The binder covers a patch of a DUF3786 domain-containing protein from Paeniclostridium sordellii where helices, a strand and loops meet. Aliphatic and aromatic side chains lie there among charged and polar ones.

Target sequence: IRFLINGIYKNQTNIYLSYKETAGGYVYYSNFKSRTIKPFINRYKDNCDLLKKHMEKIKAEKLDMGDISYKVSFLNEVYVVFILWYGDEEFEAEGNILFDSNINSYFNAEDLAVIPDIILNNLK

Starting sequence of the 86-residue minibinder: SDSEQEEFVREYAESLAFFAGPDVRDVAIFAILFVFKIANGEADDGDEEELAKKLSGLSDLAKRAVLILMRFTSPELERAARAASQ

A model of the two together, with the target as the first chain:
């Protein structure tokens, strides 16, 4: 058992950071967006019921952000928020992926980018 | 204790396999135990080679998932990685 886990503050902060706001995230953001945010939007923008079904299957927590949003617990260590804003006649659909700020104690930007990719791959 | 350690290893490996696929479970177990061997000064070149072989059998995404998990089980590696990223 990791004895430093017992000494590390693991609680969620419920303060969410965009990838750009993470250490080094601004530099890597273009790759992050193309690997994660864009596929997420494209997959679900026209099928929110599918998003709901997929997120409920992994027991994600529904949040009240954007038009539809969910928080995913990854290994009870990292908490990732997926947000979708539906499109209409005036605006294309948008989306974002946020992280609970507790990740500042665990990850650099390159490693952090992998986690939403893993989650999205599981949402099939 | 040893039974608590085994339960920890199993729980983390199953959680990772849930997200990254069943192929990852046994590799994750080996990887966590390898981290414990390093911490105890018990790892050798054969262990490292076997881990590399097991990782090479995984997709890139699954391999990265196992490496992230190893970071959660090694406070020294986690601390060093965090310092290097600043």
């Amino acid at each position: 058992i990791r004895f430093l886990i017992n000494g590390i503050y693991k609680n969620q902060t419920n303060i969410y950071l965009s990838y750009k706001e993470t250490a080094g995230g601004y530099v890597y953001y273009s790759n992050f967006k193309s690997r994660t945010i864009k596929p997420f939007i494209n997959r679900y923008k026209d099928n929110c019921d599918l998003l709901k079904k997929h997120m409920e299957k992994i027991k994600a927590e529904k949040l009240d952000m954007g038009d539809i949003s969910y928080k995913v617990s990854f290994l009870n260590e990292v908490y990732v928020v997926f947000i979708l804003w539906y499109g209409d006649e005036e605006f294309e659909a948008e989306g974002n992926i946020l992280f609970d700020s507790n990740i500042n104690s665990y990850f650099n930007a390159e490693d952090l980018a992998v986690i939403p990719d893993i989650i999205l791959n599981n949402l099939k | 204790s040893d039974s608590e350690q085994e339960e920890f290893v199993r729980e983390y490996a199953e959680s990772l396999a849930f997200f990254a696929g069943p192929d990852v479970r046994d590799v994750a177990i080996f990887a966590i135990l390898f981290v414990f061997k390093i911490a105890n000064g018990e790892a050798d070149d054969g262990d490292e080679e076997e881990l590399a072989k097991k990782l090479s059998g995984l997709s890139d995404l699954a391999k990265r998932a196992v490496l992230i998990l190893m970071r959660f089980t090694s406070p020294e590696l986690e601390r060093a990685a965090r310092a290097a990223s600043q």

All structures and binding effects described here are model predictions, not experimental findings.

The starting binder is the current lead, and each design adds mutations to whichever sequence holds that place. It cannot be positioned reliably on the target, so its residues have no assignable contacts.

The first design carries Leu61→Val in binder helix 4. The mutation is predicted to be neutral and is not kept. The smaller, branched side chain leaves the binding mode unresolved.

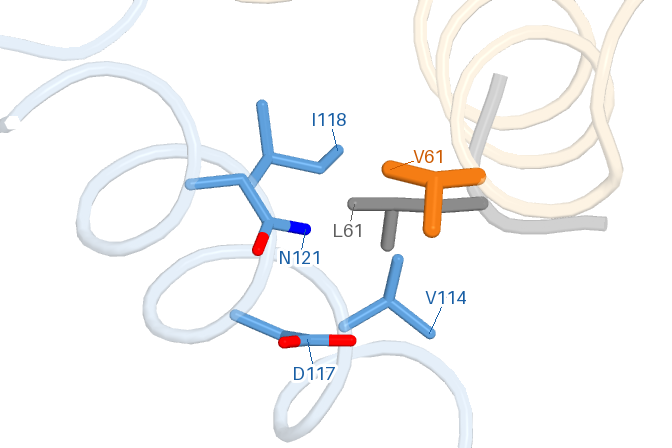
Leu61→Val with target Val114, Asp117, Ile118 and Asn121, showing the old side chain in gray, the new one in orange and target residues in blue. Dashes in these pictures mark polar contacts in a single prediction; some don't hold up in repeat predictions, and the text doesn't count them.

Arg71→Met removes a positive charge from the same helix. This design scores below the current lead and is dropped. It has no dependable placement from which to read a cause.

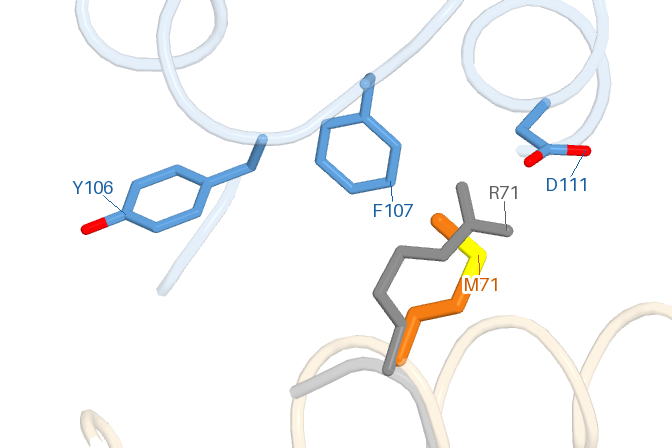
Arg71→Met with target Tyr106, Phe107 and Asp111.

In helix 1, Leu16→Val shortens a hydrophobic side chain. Predicted affinity decreases, and leucine stays. Valine generally suits helices less well, but no reliable contacts explain the loss.

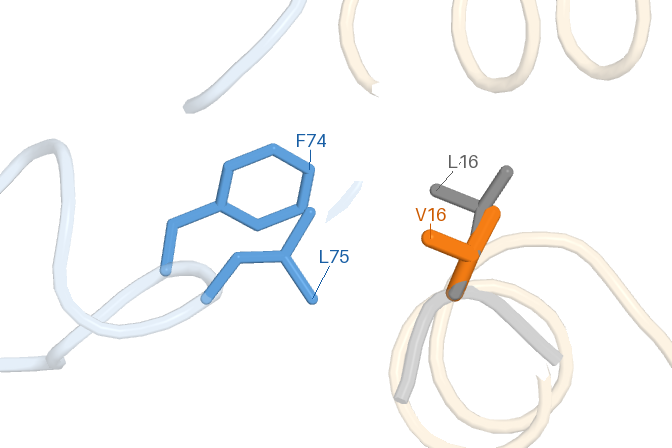
Leu16→Val with target Phe74 and Leu75.

Ile68→Lys, Phe72→Tyr and Ser85→Asn together make helix 4 more polar. The combination is predicted to be deleterious and is discarded. The binder still finds no definite site, and the three effects cannot be separated.

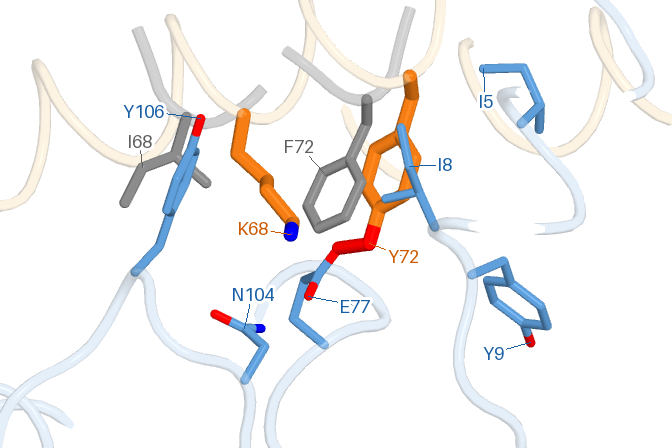
Phe72→Tyr and Ile68→Lys with target residues including Tyr9, Glu77 and Tyr106, the old binder overlaid on the new pose.

Arg82→Glu reverses a charge near the end of helix 4. Predicted affinity is essentially unchanged, so arginine remains. The placement is still uncertain.

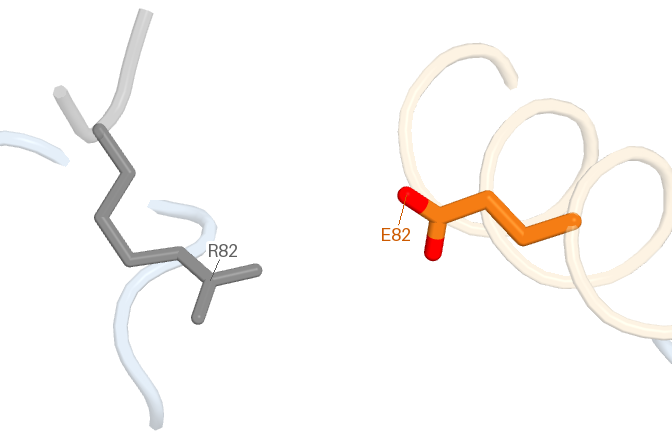
Arg82→Glu, with the old binder overlaid on the new pose and no target residue near enough to draw.

Another design introduces aromatic rings through Leu16→Tyr in helix 1 and Arg64→Phe and Arg71→Trp in helix 4. It scores below the current lead and is set aside. The added bulk yields no well-defined interface.

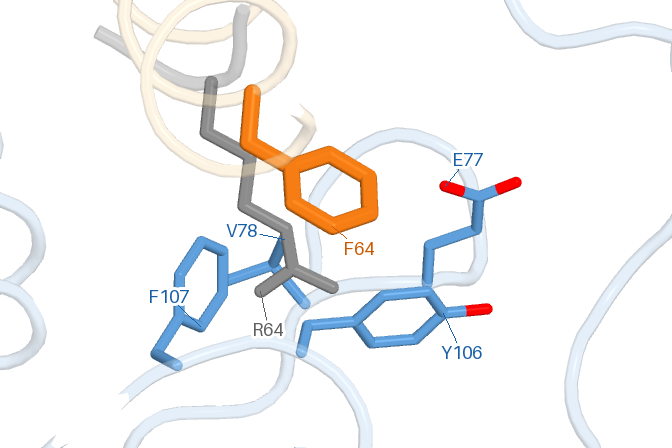
Arg64→Phe with target Glu77, Val78, Tyr106 and Phe107, the old binder overlaid on the new pose.

Phe19→Arg exchanges a ring in helix 1 for a charged side chain. The mutation is predicted to be deleterious, and phenylalanine is retained. Lost hydrophobic surface may be responsible, although neither version docks convincingly.

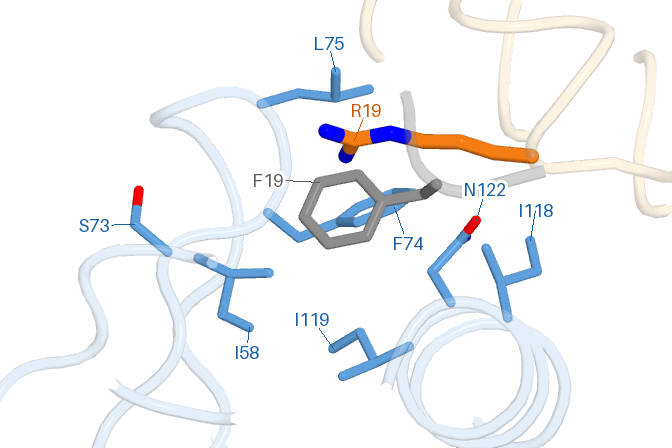
Phe19→Arg with target residues including Ile58, Phe74, Ile119 and Asn122.

Near the start of helix 1, Glu4→Trp replaces an acid with a large ring. The design scores about level with the current lead and is not adopted. How it meets the target remains unclear.

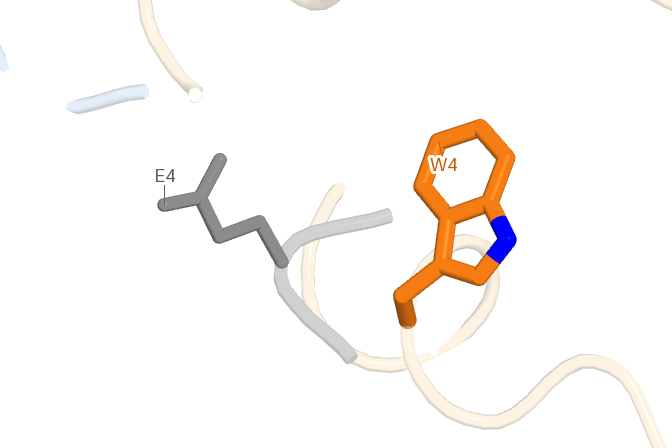
Glu4→Trp, with the old binder overlaid on the new pose and no target residue within drawing range.

Leu16→Ile in helix 1, Asp45→Glu in helix 3 and Leu61→Arg in helix 4 come next, as a group. Predicted affinity decreases, and the starting sequence remains the current lead. The complex is still ill-defined, and no single mutation can be blamed.

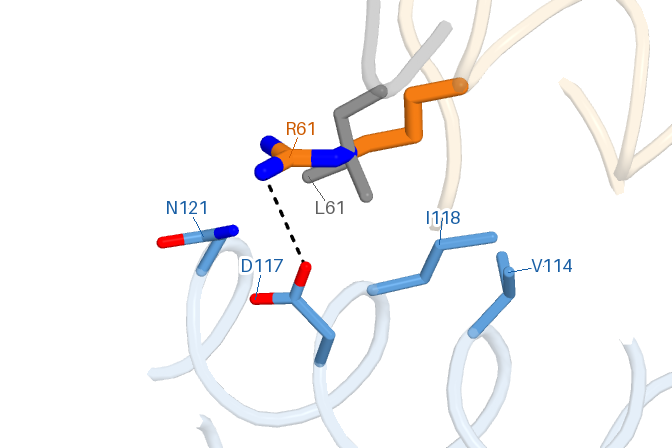
Leu61→Arg with target Val114, Asp117, Ile118 and Asn121.

Ser15→Leu replaces a small polar residue in helix 1, again with no known partner. Predicted affinity increases greatly, and this design becomes the current lead. The binder now takes a definite position, with its Leu15 against target Leu75. Leucine favors helices and supplies nonpolar surface that serine lacks, so it probably anchors helix 1 on this target loop.

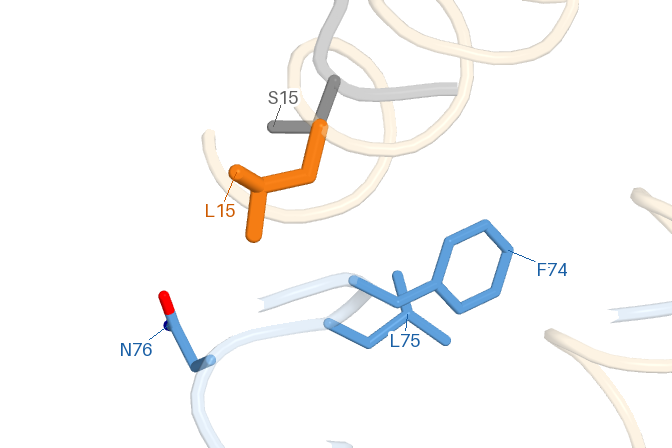
Ser15→Leu with target Phe74, Leu75 and Asn76.

The following design combines Asp2→Ser in the N-terminal loop with Leu61→Arg and Pro75→Ala in helix 4. Binder Leu61 rests against target Ile118 and Asn121, while Asp2 and Pro75 make no lasting contact. The design scores far above the current lead and replaces it.

Binder Arg61 keeps both of leucine's partners, adding a salt bridge to target Asp117 and a hydrogen bond to Asn121. Binder Ala75 meets target Tyr106, while Ser2 has no steady partner. The whole binder also shifts: its Tyr12 and Glu76 form hydrogen bonds to target Asn76 and Tyr106, respectively, and its Phe72 reaches target Glu77.

Arginine plausibly fits because its long stem can cover a hydrophobic residue while its tip reaches an acid, and removing proline may regularize helix 4. The credit cannot be divided, however. Leu61→Arg also appeared in an earlier, lower-scoring combination without Leu15, so it does not guarantee a gain.

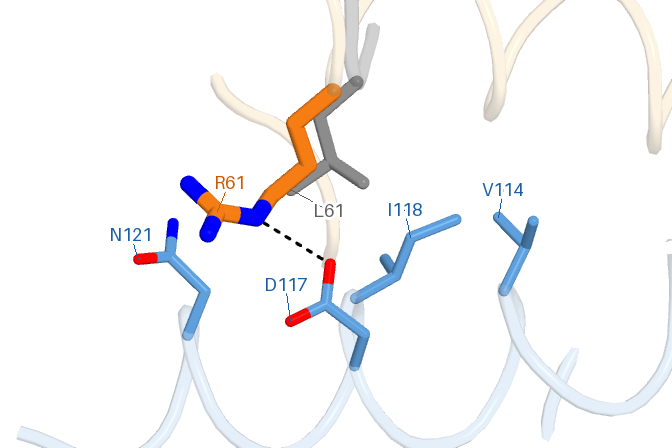
Leu61→Arg beside target Val114, Asp117, Ile118 and Asn121.

Ser3→Pro alters the start of helix 1, where serine has no persistent target contact. The mutation is predicted to be beneficial and joins the current lead. Proline has no such contact either, so the interface does not explain the gain. It is often well accommodated in a helix's first turn and may steady this one.

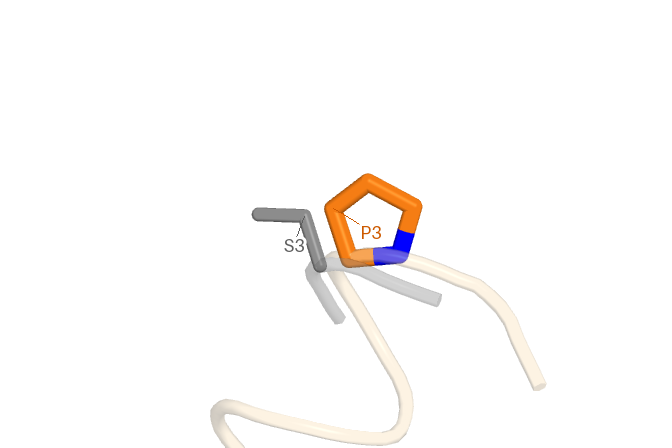
Ser3→Pro, with no target residue close enough to draw.

Tyr12→Trp enlarges a helix 1 residue that lies against target Leu75 and Asn76 and hydrogen-bonds to the latter. Predicted affinity decreases sharply, so tyrosine stays. The binder no longer has a reliable placement, suggesting that the larger ring, which lacks the hydroxyl, cannot reproduce tyrosine's fit.

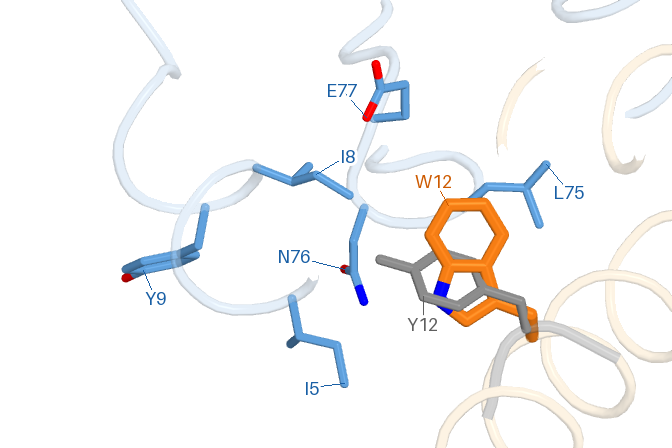
Tyr12→Trp with target residues including Ile5, Tyr9, Leu75 and Asn76.

Gln5→Arg, Leu15→Met and Phe18→His all fall in helix 1. Binder Gln5 touches target Ile1, Leu15 touches Leu75, and Phe18 contacts Ile58 while making a backbone hydrogen bond with Asn122. The design scores below the current lead and is not carried forward. Arg5 loses Ile1, and His18 keeps the hydrogen bond but loses Ile58. Met15 reaches both target Leu75 and Asn76. The lost packing may outweigh that addition, though no mutation is tested alone.

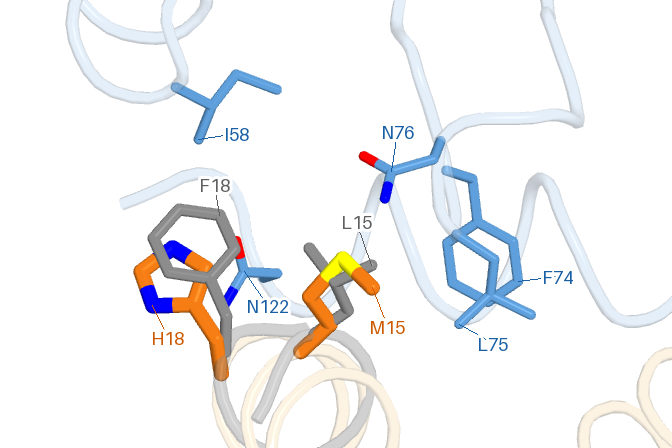
Leu15→Met and Phe18→His with target Ile58, Phe74, Leu75, Asn76 and Asn122.

Tyr12→Glu puts an acid in place of the binder ring that contacts target Leu75 and Asn76. It is predicted to be strongly deleterious and is rejected. Glutamate only grazes those residues, and the hydrogen bond disappears. Taken with the tryptophan result, this suggests that the site rewards tyrosine's particular pairing of ring size and hydroxyl.

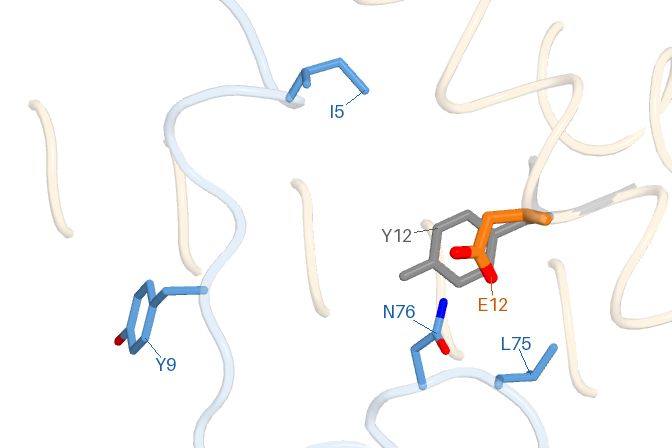
Tyr12→Glu with target Ile5, Tyr9, Leu75 and Asn76.

Glu76→Asp shortens a helix 4 side chain that lies against target Tyr106 and hydrogen-bonds to it. The design scores far below the current lead, which keeps its glutamate. Binder Asp76 instead contacts target Ile5 and Tyr9, hydrogen-bonds to Tyr9 and sits near the negative charge of target Glu77. Binder Arg79 gains a salt bridge to that same glutamate, but this apparently cannot offset the repulsion and the loss of Tyr106.

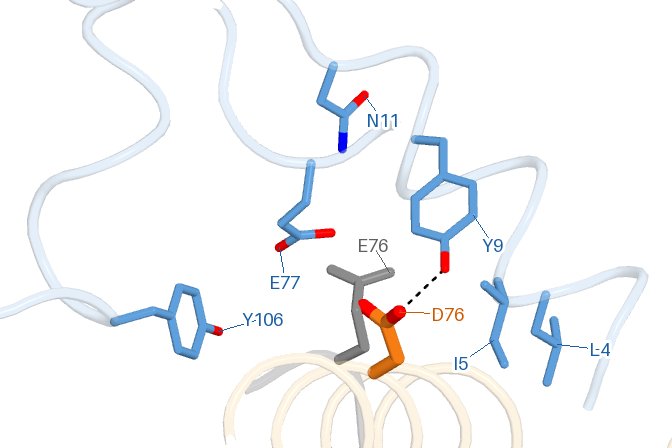
Glu76→Asp with target residues including Ile5, Tyr9, Glu77 and Tyr106.

Glu7→Gln removes the charge from a helix 1 residue that forms a salt bridge with target Arg2. The mutation is predicted to be neutral, and the current lead stands. Gln7 holds no steady contact, and binder Arg61 also loses its packing against target Ile118. The salt bridge thus seems to contribute little, as is common for ion pairs exposed to water.

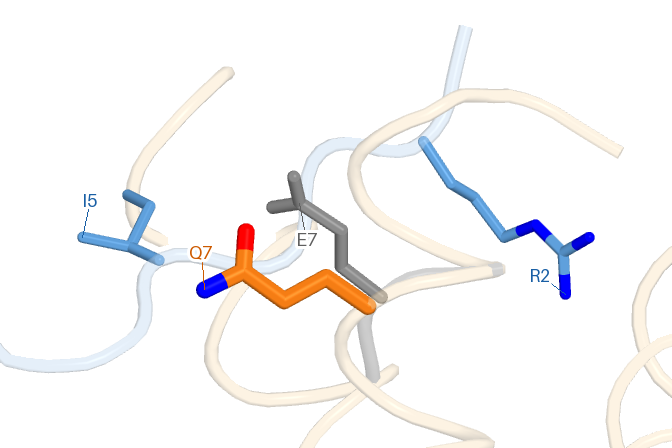
Glu7→Gln with target Arg2 and Ile5.

The best design overall carries Asp2→Ser, Ser3→Pro, Ser15→Leu, Leu61→Arg and Pro75→Ala. It scores far above the starting binder, and its interface is predicted with confidence.

Its sequence is: SSPEQEEFVREYAELLAFFAGPDVRDVAIFAILFVFKIANGEADDGDEEELAKKLSGLSDRAKRAVLILMRFTSAELERAARAASQ

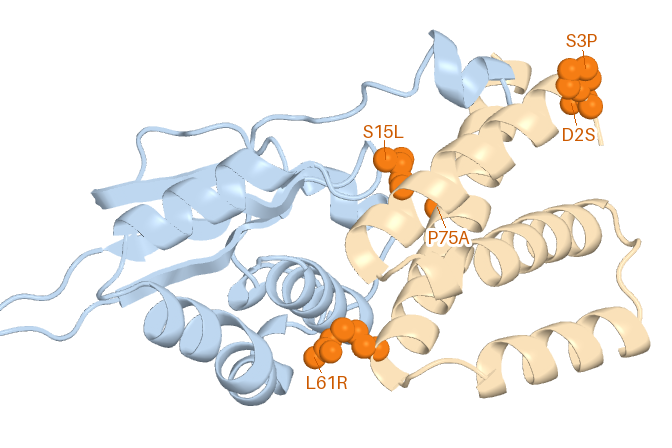
The final complex, with the target in pale blue, the binder in pale orange and side chains that differ from the start as orange spheres.

For this target, the predictions favor hydrophobic packing from binder helices 1 and 4, bordered by well-placed polar groups. The clearest preferences are leucine at binder position 15 against target Leu75, tyrosine at 12 against Leu75 and Asn76, and an acid at 76 with the length of glutamate to reach Tyr106. Arg61 beside target Asp117 and Asn121, and Ala75 against Tyr106, are supported only as part of a combination. Proline is favored at binder position 3, away from the contacts.

The modelled interface also rests on binder Phe18 against target Ile58, Phe19 against Val72, Phe74 and Ile119, Ile68 against Phe107, Val114 and Ile115, and Phe72 against Leu75, Val78, Tyr106 and Phe107. Binder Arg71 pairs with target Asp111. These positions were varied only in groups or before the binder had a defined placement, so keeping their chemistry is a reasonable but less certain choice.

The predictions argue against tryptophan or glutamate at binder position 12, a short acid at 76 that ends up near target Glu77, and probably any loss of hydrophobic bulk along the contact face. The charge at binder position 7 appears dispensable.